The target was a YkuS family protein from Bacillota. Its binding site was formed mainly by helices and loops and combined hydrophobic side chains with polar and charged ones.

Target sequence: MERRIAVEEGLSPIREYLQQKGYKVVDMKSVAQADAAVISGGDKNFMNMQDAMTDAPVISAQGLTPEDVLKQLESKWLH

Starting antibody Fv: VH: QVQLVQSGAEVKKPGSSVKVSCKASGGNFEGGFFSWVRQAPGQGLEYLGWIFPKYDATKYNEKFKGRVTITADKSTSTAYMELSSLRSEDTAVYYCARTIYDDSEGGKPHYYWGQGTMVTVSS VL: DVVMTQSPLSLPVTLGQPASISCRSSQSLLNSNGNTLLYWFQQRPGQSPRRLIYKVSNRASGVPDRFSGSGSGTDFTLKISRVEAEDVGVYYCMQEVQMPYTFGQGTKLEIK

The two are predicted to dock like this:
């Protein structure tokens, strides 16, 4: 089961870490077809539109390590 | 004040394409998304898809099987909907709609609609 | 596809009296984030549609407080507490839980 994770531009450490862990990292252009999205945080417009754009988990990376991001994603996927 | 102005009415032959424009004035062009909806004469509403210009992200009604393409041009503040391989049942008024979120009001949505564009497909 | 069914389809109302429109969905409109993605639109004669209510019960900007929405799961209601002449038009419910987003057939409100 290969999960696709849309990662906002500029989050290279997170993108690289998720790729190393075997996830397919995609551009935010594909967010509607992704299994999760990771954004830089502080984008209130995206957070307000989240319900219309995706059913998948959305994680703000603000203040988080790549490991923290994956931990949160795995937690949301189990629920 | 935010306004959405659409391109003029079009008469098209079956098998051709139409591209409808929706020029937005006012507001933050990247602060929301555009939707396209159509209404056949005397009928209800049918959703075509949306675009979020910030990410150039789109989602489509798969009924159209790739006949619909939605784009946005940030430099002109204009959204577009192109429908290809036109059929007589594509005759409708095509509306663009926009949702913008107001950060100063806790992200409350504001909704706007264009005036509609009549597309008539006839042989 | 999620089927949205409105009743009544035709609603003649006396000015100043209340009006109520029902909308039922073929499946729950509750999403994984706990939001119910049900919306109401008004289309006055000869005009573009206008969003009245978002997420079941929230009035859009500029919508008078005589309009209210309620419901949960699959059963929803739009109410107008005192109908005014400007309320003439067709009312649609819509869901955004699953693409294609779908509308009800519409309810035509007329002053009798």

Binder residues are labelled HC (heavy chain) or LC (light chain) and numbered sequentially along each chain; residues without a label belong to the target. Initially, the HC loops covered Phe46, Met49 and Met53, while several LC residues surrounded Asp51. Each trial was compared with the parent sequence, the best design up to that point. All structures and outcomes were predicted by computation, and none was measured experimentally.

## Trial 1

HC Tyr101 to Ser, together with LC Tyr101 to Val, ranked higher and was carried forward. The serine kept the HC tyrosine's packing against Asn48 and Met49 and added a hydrogen bond to Asn48. The valine gave up a hydrogen bond to the Ala52 backbone, while HC Thr99 reached Met49 and LC Ser32 bonded to Asp55. Removing bulk may have let the loops settle, although the two contributions were not separated.

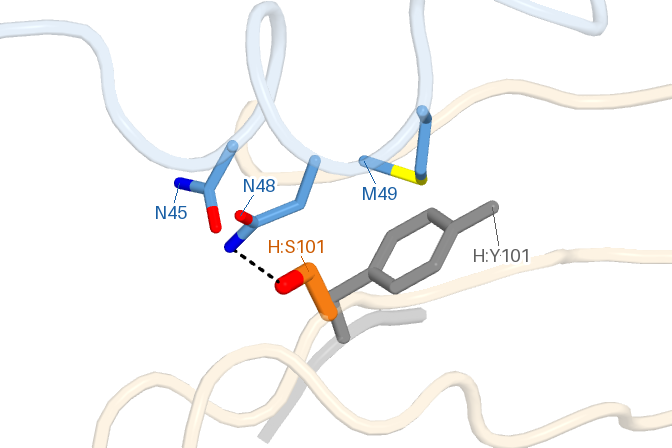
HC Tyr101 to Ser near Asn45, Asn48 and Met49, with the old side chain gray, the new one orange and target residues blue. Dashes in these pictures mark polar contacts in a single prediction; the text follows the consensus of the predictions, so the two can differ.

## Trial 2

With HC Phe33 to Leu and HC Asp103 to Glu, predicted binding was stronger, and both entered the parent sequence. Phenylalanine had touched Met49, Ala52 and Met53, whereas leucine touched only Met53. Glutamate, like aspartate, lay against Lys44 and hydrogen-bonded to Asn48. These contacts did not explain the gain.

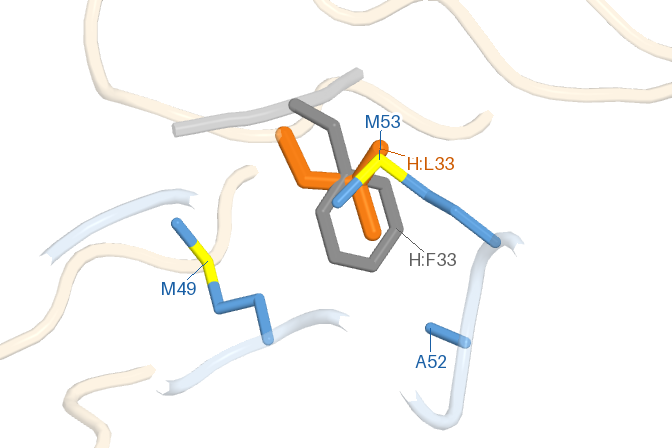
HC Phe33 to Leu beside Met49, Ala52 and Met53.

## Trial 3

The pairing of HC Ser101 to Ala and LC Glu96 to Asp ranked far lower and was discarded. Alanine still touched Asn48 but had no hydroxyl to bond with it, and HC Glu103 also lost its bond to Asn48. The shorter LC aspartate only grazed Ala52, where glutamate had packed. Either change could have been costly.

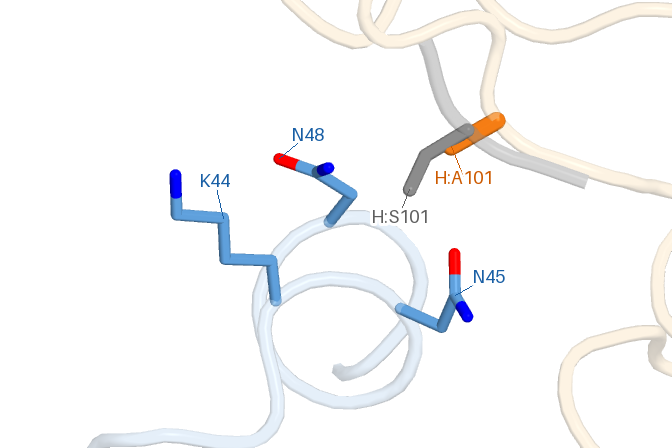
HC Ser101 to Ala with Lys44, Asn45 and Asn48.

## Trial 4

Substituting HC Phe52 to Gly and LC Asn35 to Glu made predicted binding much weaker, so neither was kept. Glycine removed the ring that had rested on Phe46 and Met53, probably leaving a cavity. The LC glutamate lost asparagine's hydrogen bond and packing with Asp51, plausibly because the two carboxylates repelled each other.

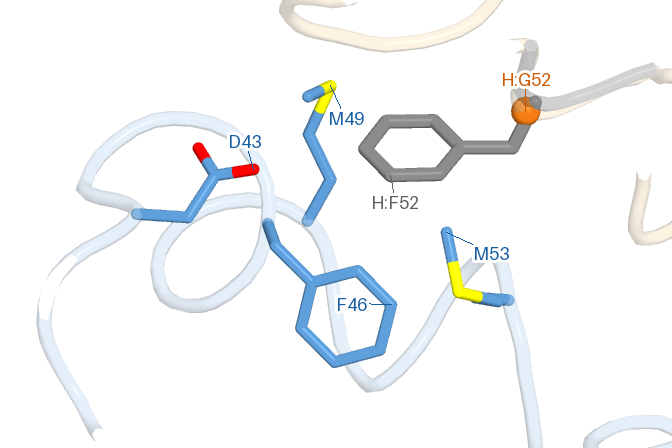
HC Phe52 to Gly facing Asp43, Phe46, Met49 and Met53.

## Trial 5

HC Phe52 to Val with LC Asn35 to Lys ranked lower, leaving the parent sequence unchanged. Valine touched Met49 and Met53 but no longer reached Phe46. Lysine replaced the hydrogen bond to Asp51 with a salt bridge. That charge pairing may have been outweighed by the loss of aromatic packing, though neighbouring contacts also shifted.

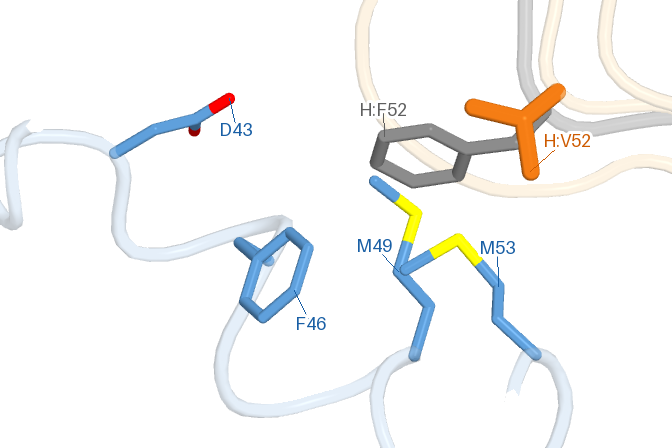
HC Phe52 to Val facing Asp43, Phe46, Met49 and Met53.

## Trial 6

After HC Asp56 to Glu and LC Gln98 to Arg, the ranking was about the same, and the parent sequence was retained. The longer acid barely reached Lys29, with which aspartate had formed a salt bridge, suggesting that this bridge contributed little. Neither residue at LC position 98 engaged the target consistently.

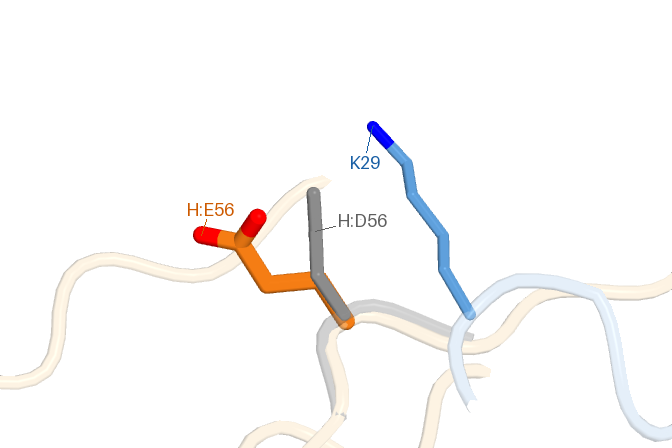
HC Asp56 to Glu next to Lys29.

## Trial 7

The single substitution HC Glu103 to Arg gave weaker predicted binding and was rejected. Glutamate had packed against Lys44 and hydrogen-bonded to Asn48, whereas arginine held no lasting contact. Its positive charge was probably unfavorable where CDR-H3 approached the target lysine.

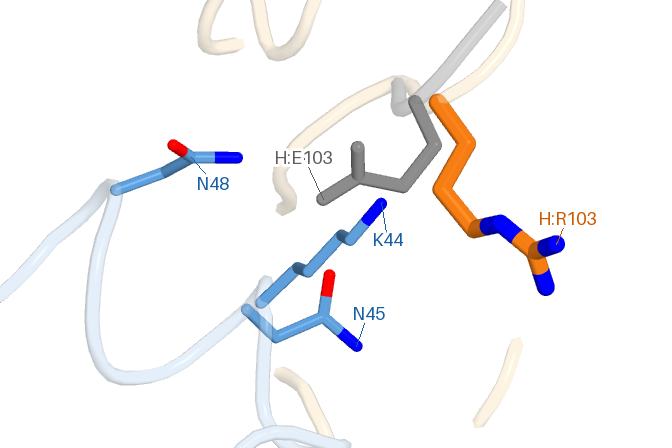
HC Glu103 to Arg near Lys44, Asn45 and Asn48.

## Trial 8

A variant carrying HC Trp50 to Ile and HC Thr99 to Phe ranked far lower and was dropped. The broad indole had spanned Ala32 and Met53, but isoleucine reached only Met53. Phenylalanine met Met49 as threonine had, while HC Glu103 lost contact with Lys44 and Asn48. Reduced coverage by CDR-H2, crowding in CDR-H3, or both may have been responsible.

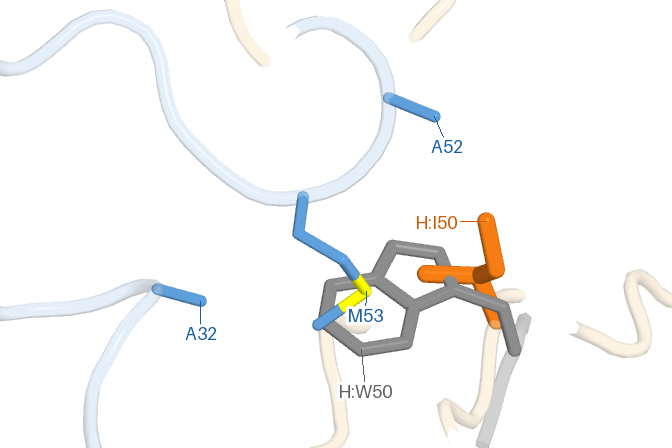
HC Trp50 to Ile with Ala32, Ala52 and Met53.

## Trial 9

For HC Gly31 to Gln plus HC Thr99 to Lys, predicted binding was weaker, and the parent sequence stood. Where glycine had only brushed Asn45, glutamine packed against it and bonded to it through its own backbone. Lysine preserved threonine's contact with Met49, but placing a charge beside that nonpolar side chain may have cost more than the new contacts returned.

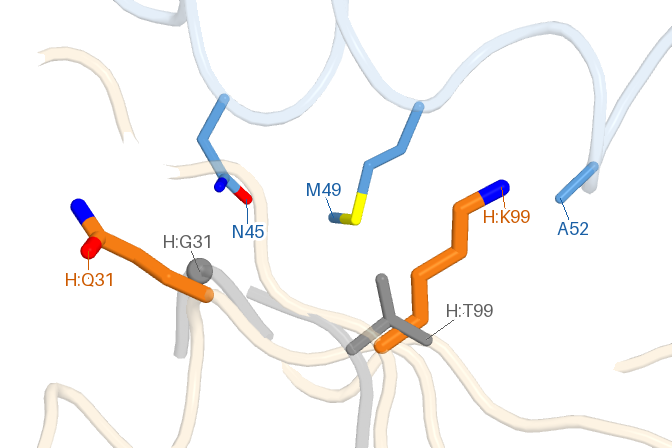
HC Gly31 to Gln and HC Thr99 to Lys around Asn45, Met49 and Ala52.

## Trial 10

HC Phe52 to Leu and HC Asp56 to Gly together ranked lower and were not retained. Leucine kept contact with both Phe46 and Met53, though perhaps less snugly than the flat ring. Glycine removed the salt bridge to Lys29 and may have loosened CDR-H2. The bond between HC Glu103 and Asn48 also disappeared.

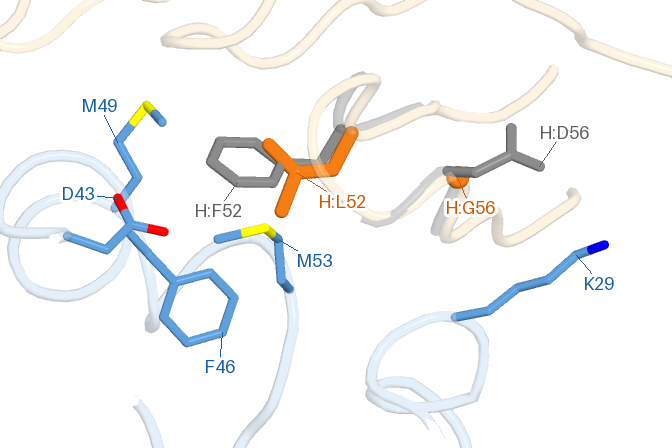
HC Phe52 to Leu and HC Asp56 to Gly with Lys29, Phe46 and Met53.

## Trial 11

Reverting HC Leu33 to Phe while changing HC Tyr55 to His weakened predicted binding, and the pair was set aside. Phenylalanine regained contact with Met49 and Ala52. Histidine kept tyrosine's hydrogen bond to Asp43 and its packing against Glu8 and Met28, but lost the bond to Glu8 and the contact with Phe46. Its shorter reach was a plausible cause, although the reversion may have contributed.

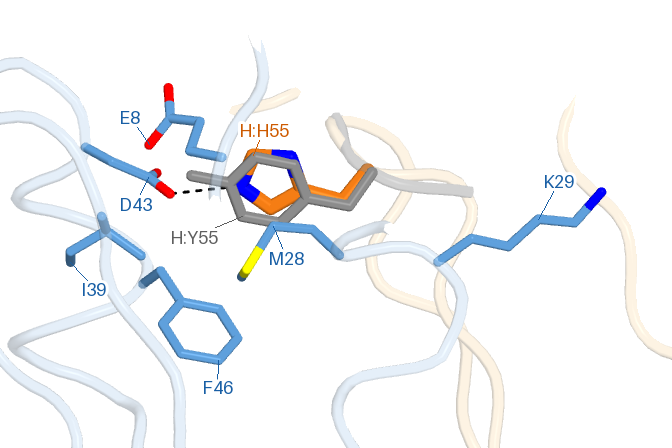
HC Tyr55 to His among Glu8, Met28, Asp43 and Phe46.

## Trial 12

When HC Gly31 to Gln was combined with LC Lys55 to Asp, the design ranked lower and was not kept. Glutamine again engaged Asn45. Aspartate abolished lysine's salt bridge to Asp51, and hydrogen bonds from HC Ser101 to Asn48 and from the LC Ser32 backbone to Asp55 were lost. Charge reversal was a likely penalty, but the glutamine was never tested alone.

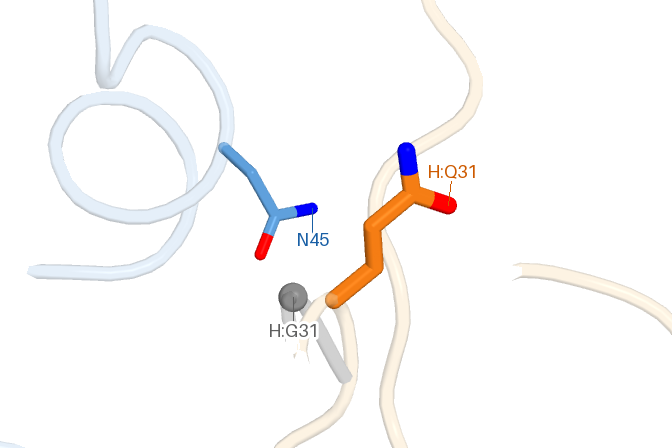
HC Gly31 to Gln beside Asn45.

## Trial 13

LC Asn33 to Arg, made alone, gave stronger predicted binding and joined the parent sequence. Asparagine had only hydrogen-bonded to Asp51. Arginine formed a salt bridge there, packed against Gln50 and Asp55, and hydrogen-bonded to Gln50 and the backbones of Thr54 and Ala56. Its length and positively charged guanidinium group appeared well suited to this acidic stretch of helix and loop.

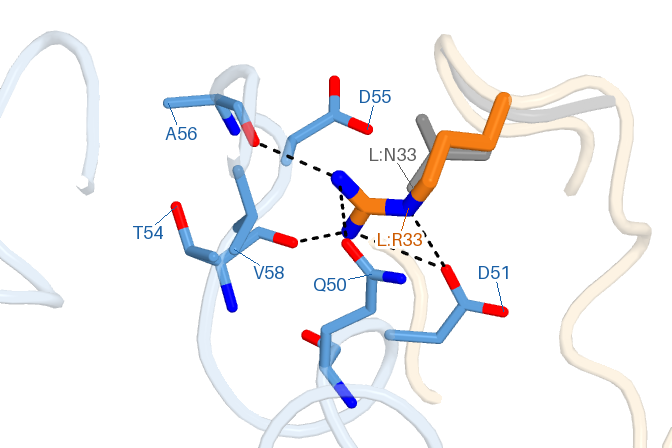
LC Asn33 to Arg with Gln50, Asp51, Thr54, Asp55 and Ala56.

## Trial 14

HC Glu103 to Asp with LC Leu37 to Lys ranked lower and was discarded. Aspartate preserved the contacts with Lys44 and Asn48. Lysine exchanged leucine's packing against Asp51 for a hydrogen bond to that residue's backbone, while LC Ser32 and LC Arg33 lost their hold on Asp55. An added positive charge may have disturbed CDR-L1.

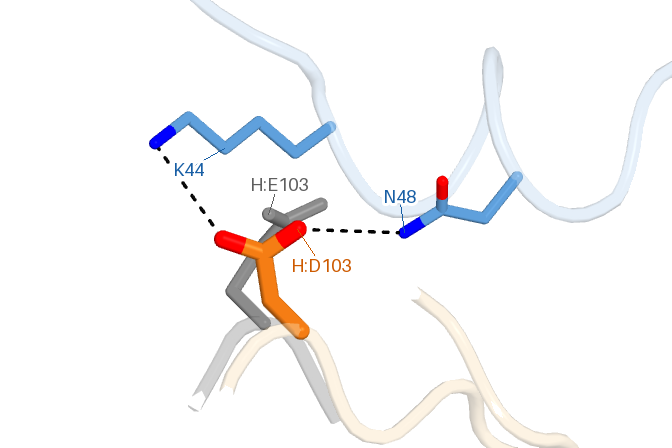
HC Glu103 to Asp near Lys44 and Asn48.

## Trial 15

With HC Leu33 to Gln and HC Ala57 to Tyr, predicted binding was far weaker, and neither was adopted. Glutamine contacted Met49 instead of Met53. Alanine had touched Lys29, whereas tyrosine extended to Val31, Ala32 and Met53, and both HC Trp50 and HC Lys59 lost contact with Ala32. The large ring may have displaced its neighbours, and the polar amide may have suited the methionines poorly.

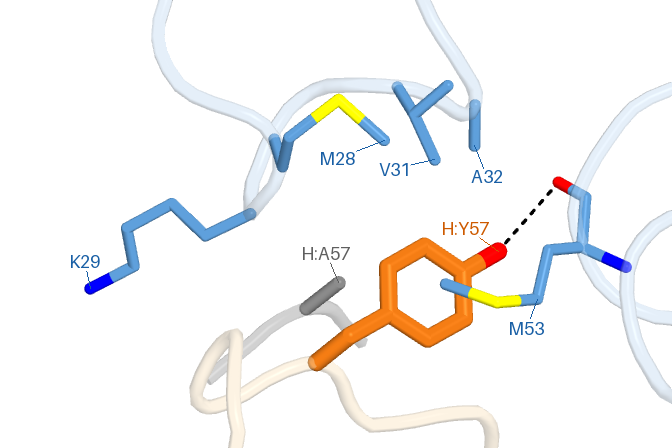
HC Ala57 to Tyr among Lys29, Val31, Ala32 and Met53.

## Trial 16

HC Glu103 to Asp, now with LC Gln98 to Ser, left the ranking essentially unchanged, and the parent sequence stayed. Aspartate touched Lys44 without bonding to Asn48, and LC position 98 still had no stable partner. This tolerance pointed indirectly to HC Leu33 for the gain in trial 2 and to LC Lys37 for the loss in trial 14.

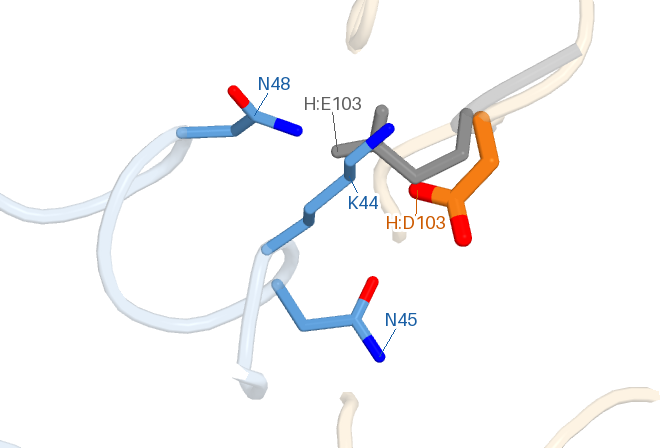
HC Glu103 to Asp with Lys44, Asn45 and Asn48.

## Trial 17

HC Lys54 to His and HC Glu103 to Gln ranked about level with the parent sequence and were not carried forward. Histidine lost lysine's salt bridge to Asp43. Glutamine kept the contacts with Lys44 and Asn48 and added a hydrogen bond to Asn45. Neither charge appeared essential, although a loss and a gain could have cancelled.

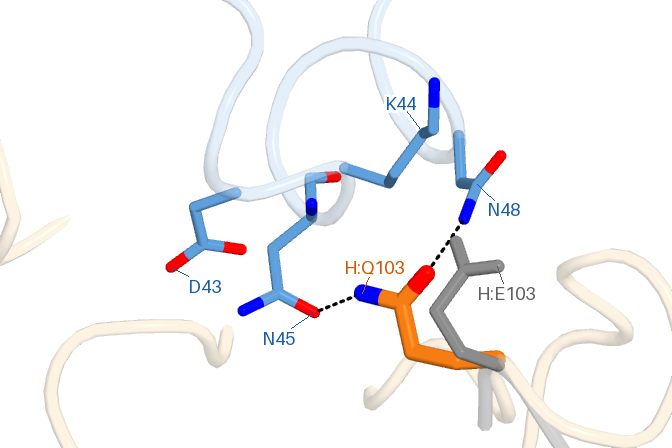
HC Glu103 to Gln near Asp43, Lys44, Asn45 and Asn48.

## Final design and target preferences

The best design came from trial 13 and ranked far higher than the start, with a confidently predicted interface. It carried HC Phe33 to Leu, HC Tyr101 to Ser, HC Asp103 to Glu, LC Asn33 to Arg and LC Tyr101 to Val.

Final sequence: VH: QVQLVQSGAEVKKPGSSVKVSCKASGGNFEGGLFSWVRQAPGQGLEYLGWIFPKYDATKYNEKFKGRVTITADKSTSTAYMELSSLRSEDTAVYYCARTISDESEGGKPHYYWGQGTMVTVSS VL: DVVMTQSPLSLPVTLGQPASISCRSSQSLLNSRGNTLLYWFQQRPGQSPRRLIYKVSNRASGVPDRFSGSGSGTDFTLKISRVEAEDVGVYYCMQEVQMPVTFGQGTKLEIK

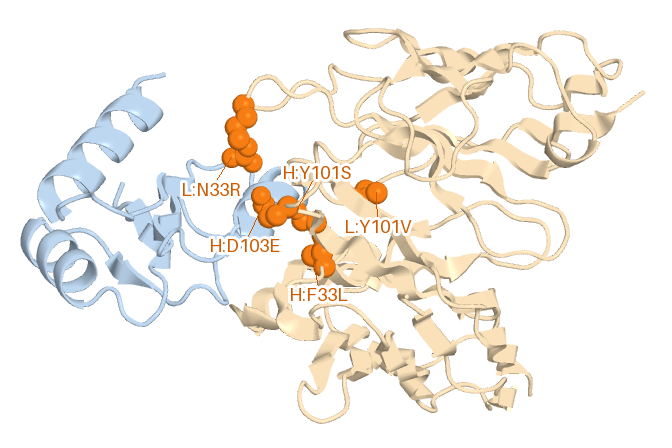
The final complex, with the target pale blue, the binder pale orange and side chains differing from the start shown as orange spheres.

Because most substitutions were paired, the evidence was most direct at LC position 33 and HC position 103. Around Asp51 and Asp55, the predictions favored positive charge and hydrogen-bond donors, notably LC Arg33, supported by LC Asn31, LC Ser32, LC Asn35 and LC Lys55. Beside Lys44 and Asn48, they favored a small hydroxyl side chain at HC position 101 and an acid or amide, rather than arginine, at HC position 103.

Over the hydrophobic surface of Met28, Ala32, Phe46 and Met53, the predictions favored the aromatic rings of HC Trp50, HC Phe52 and HC Tyr55, flanked by nonpolar HC Leu33 and small HC Ala57. They disfavored designs that shrank those rings, added bulk at HC position 57, placed bulk or charge at HC position 99, replaced LC Leu37 with lysine, or set an acidic side chain opposite Asp51.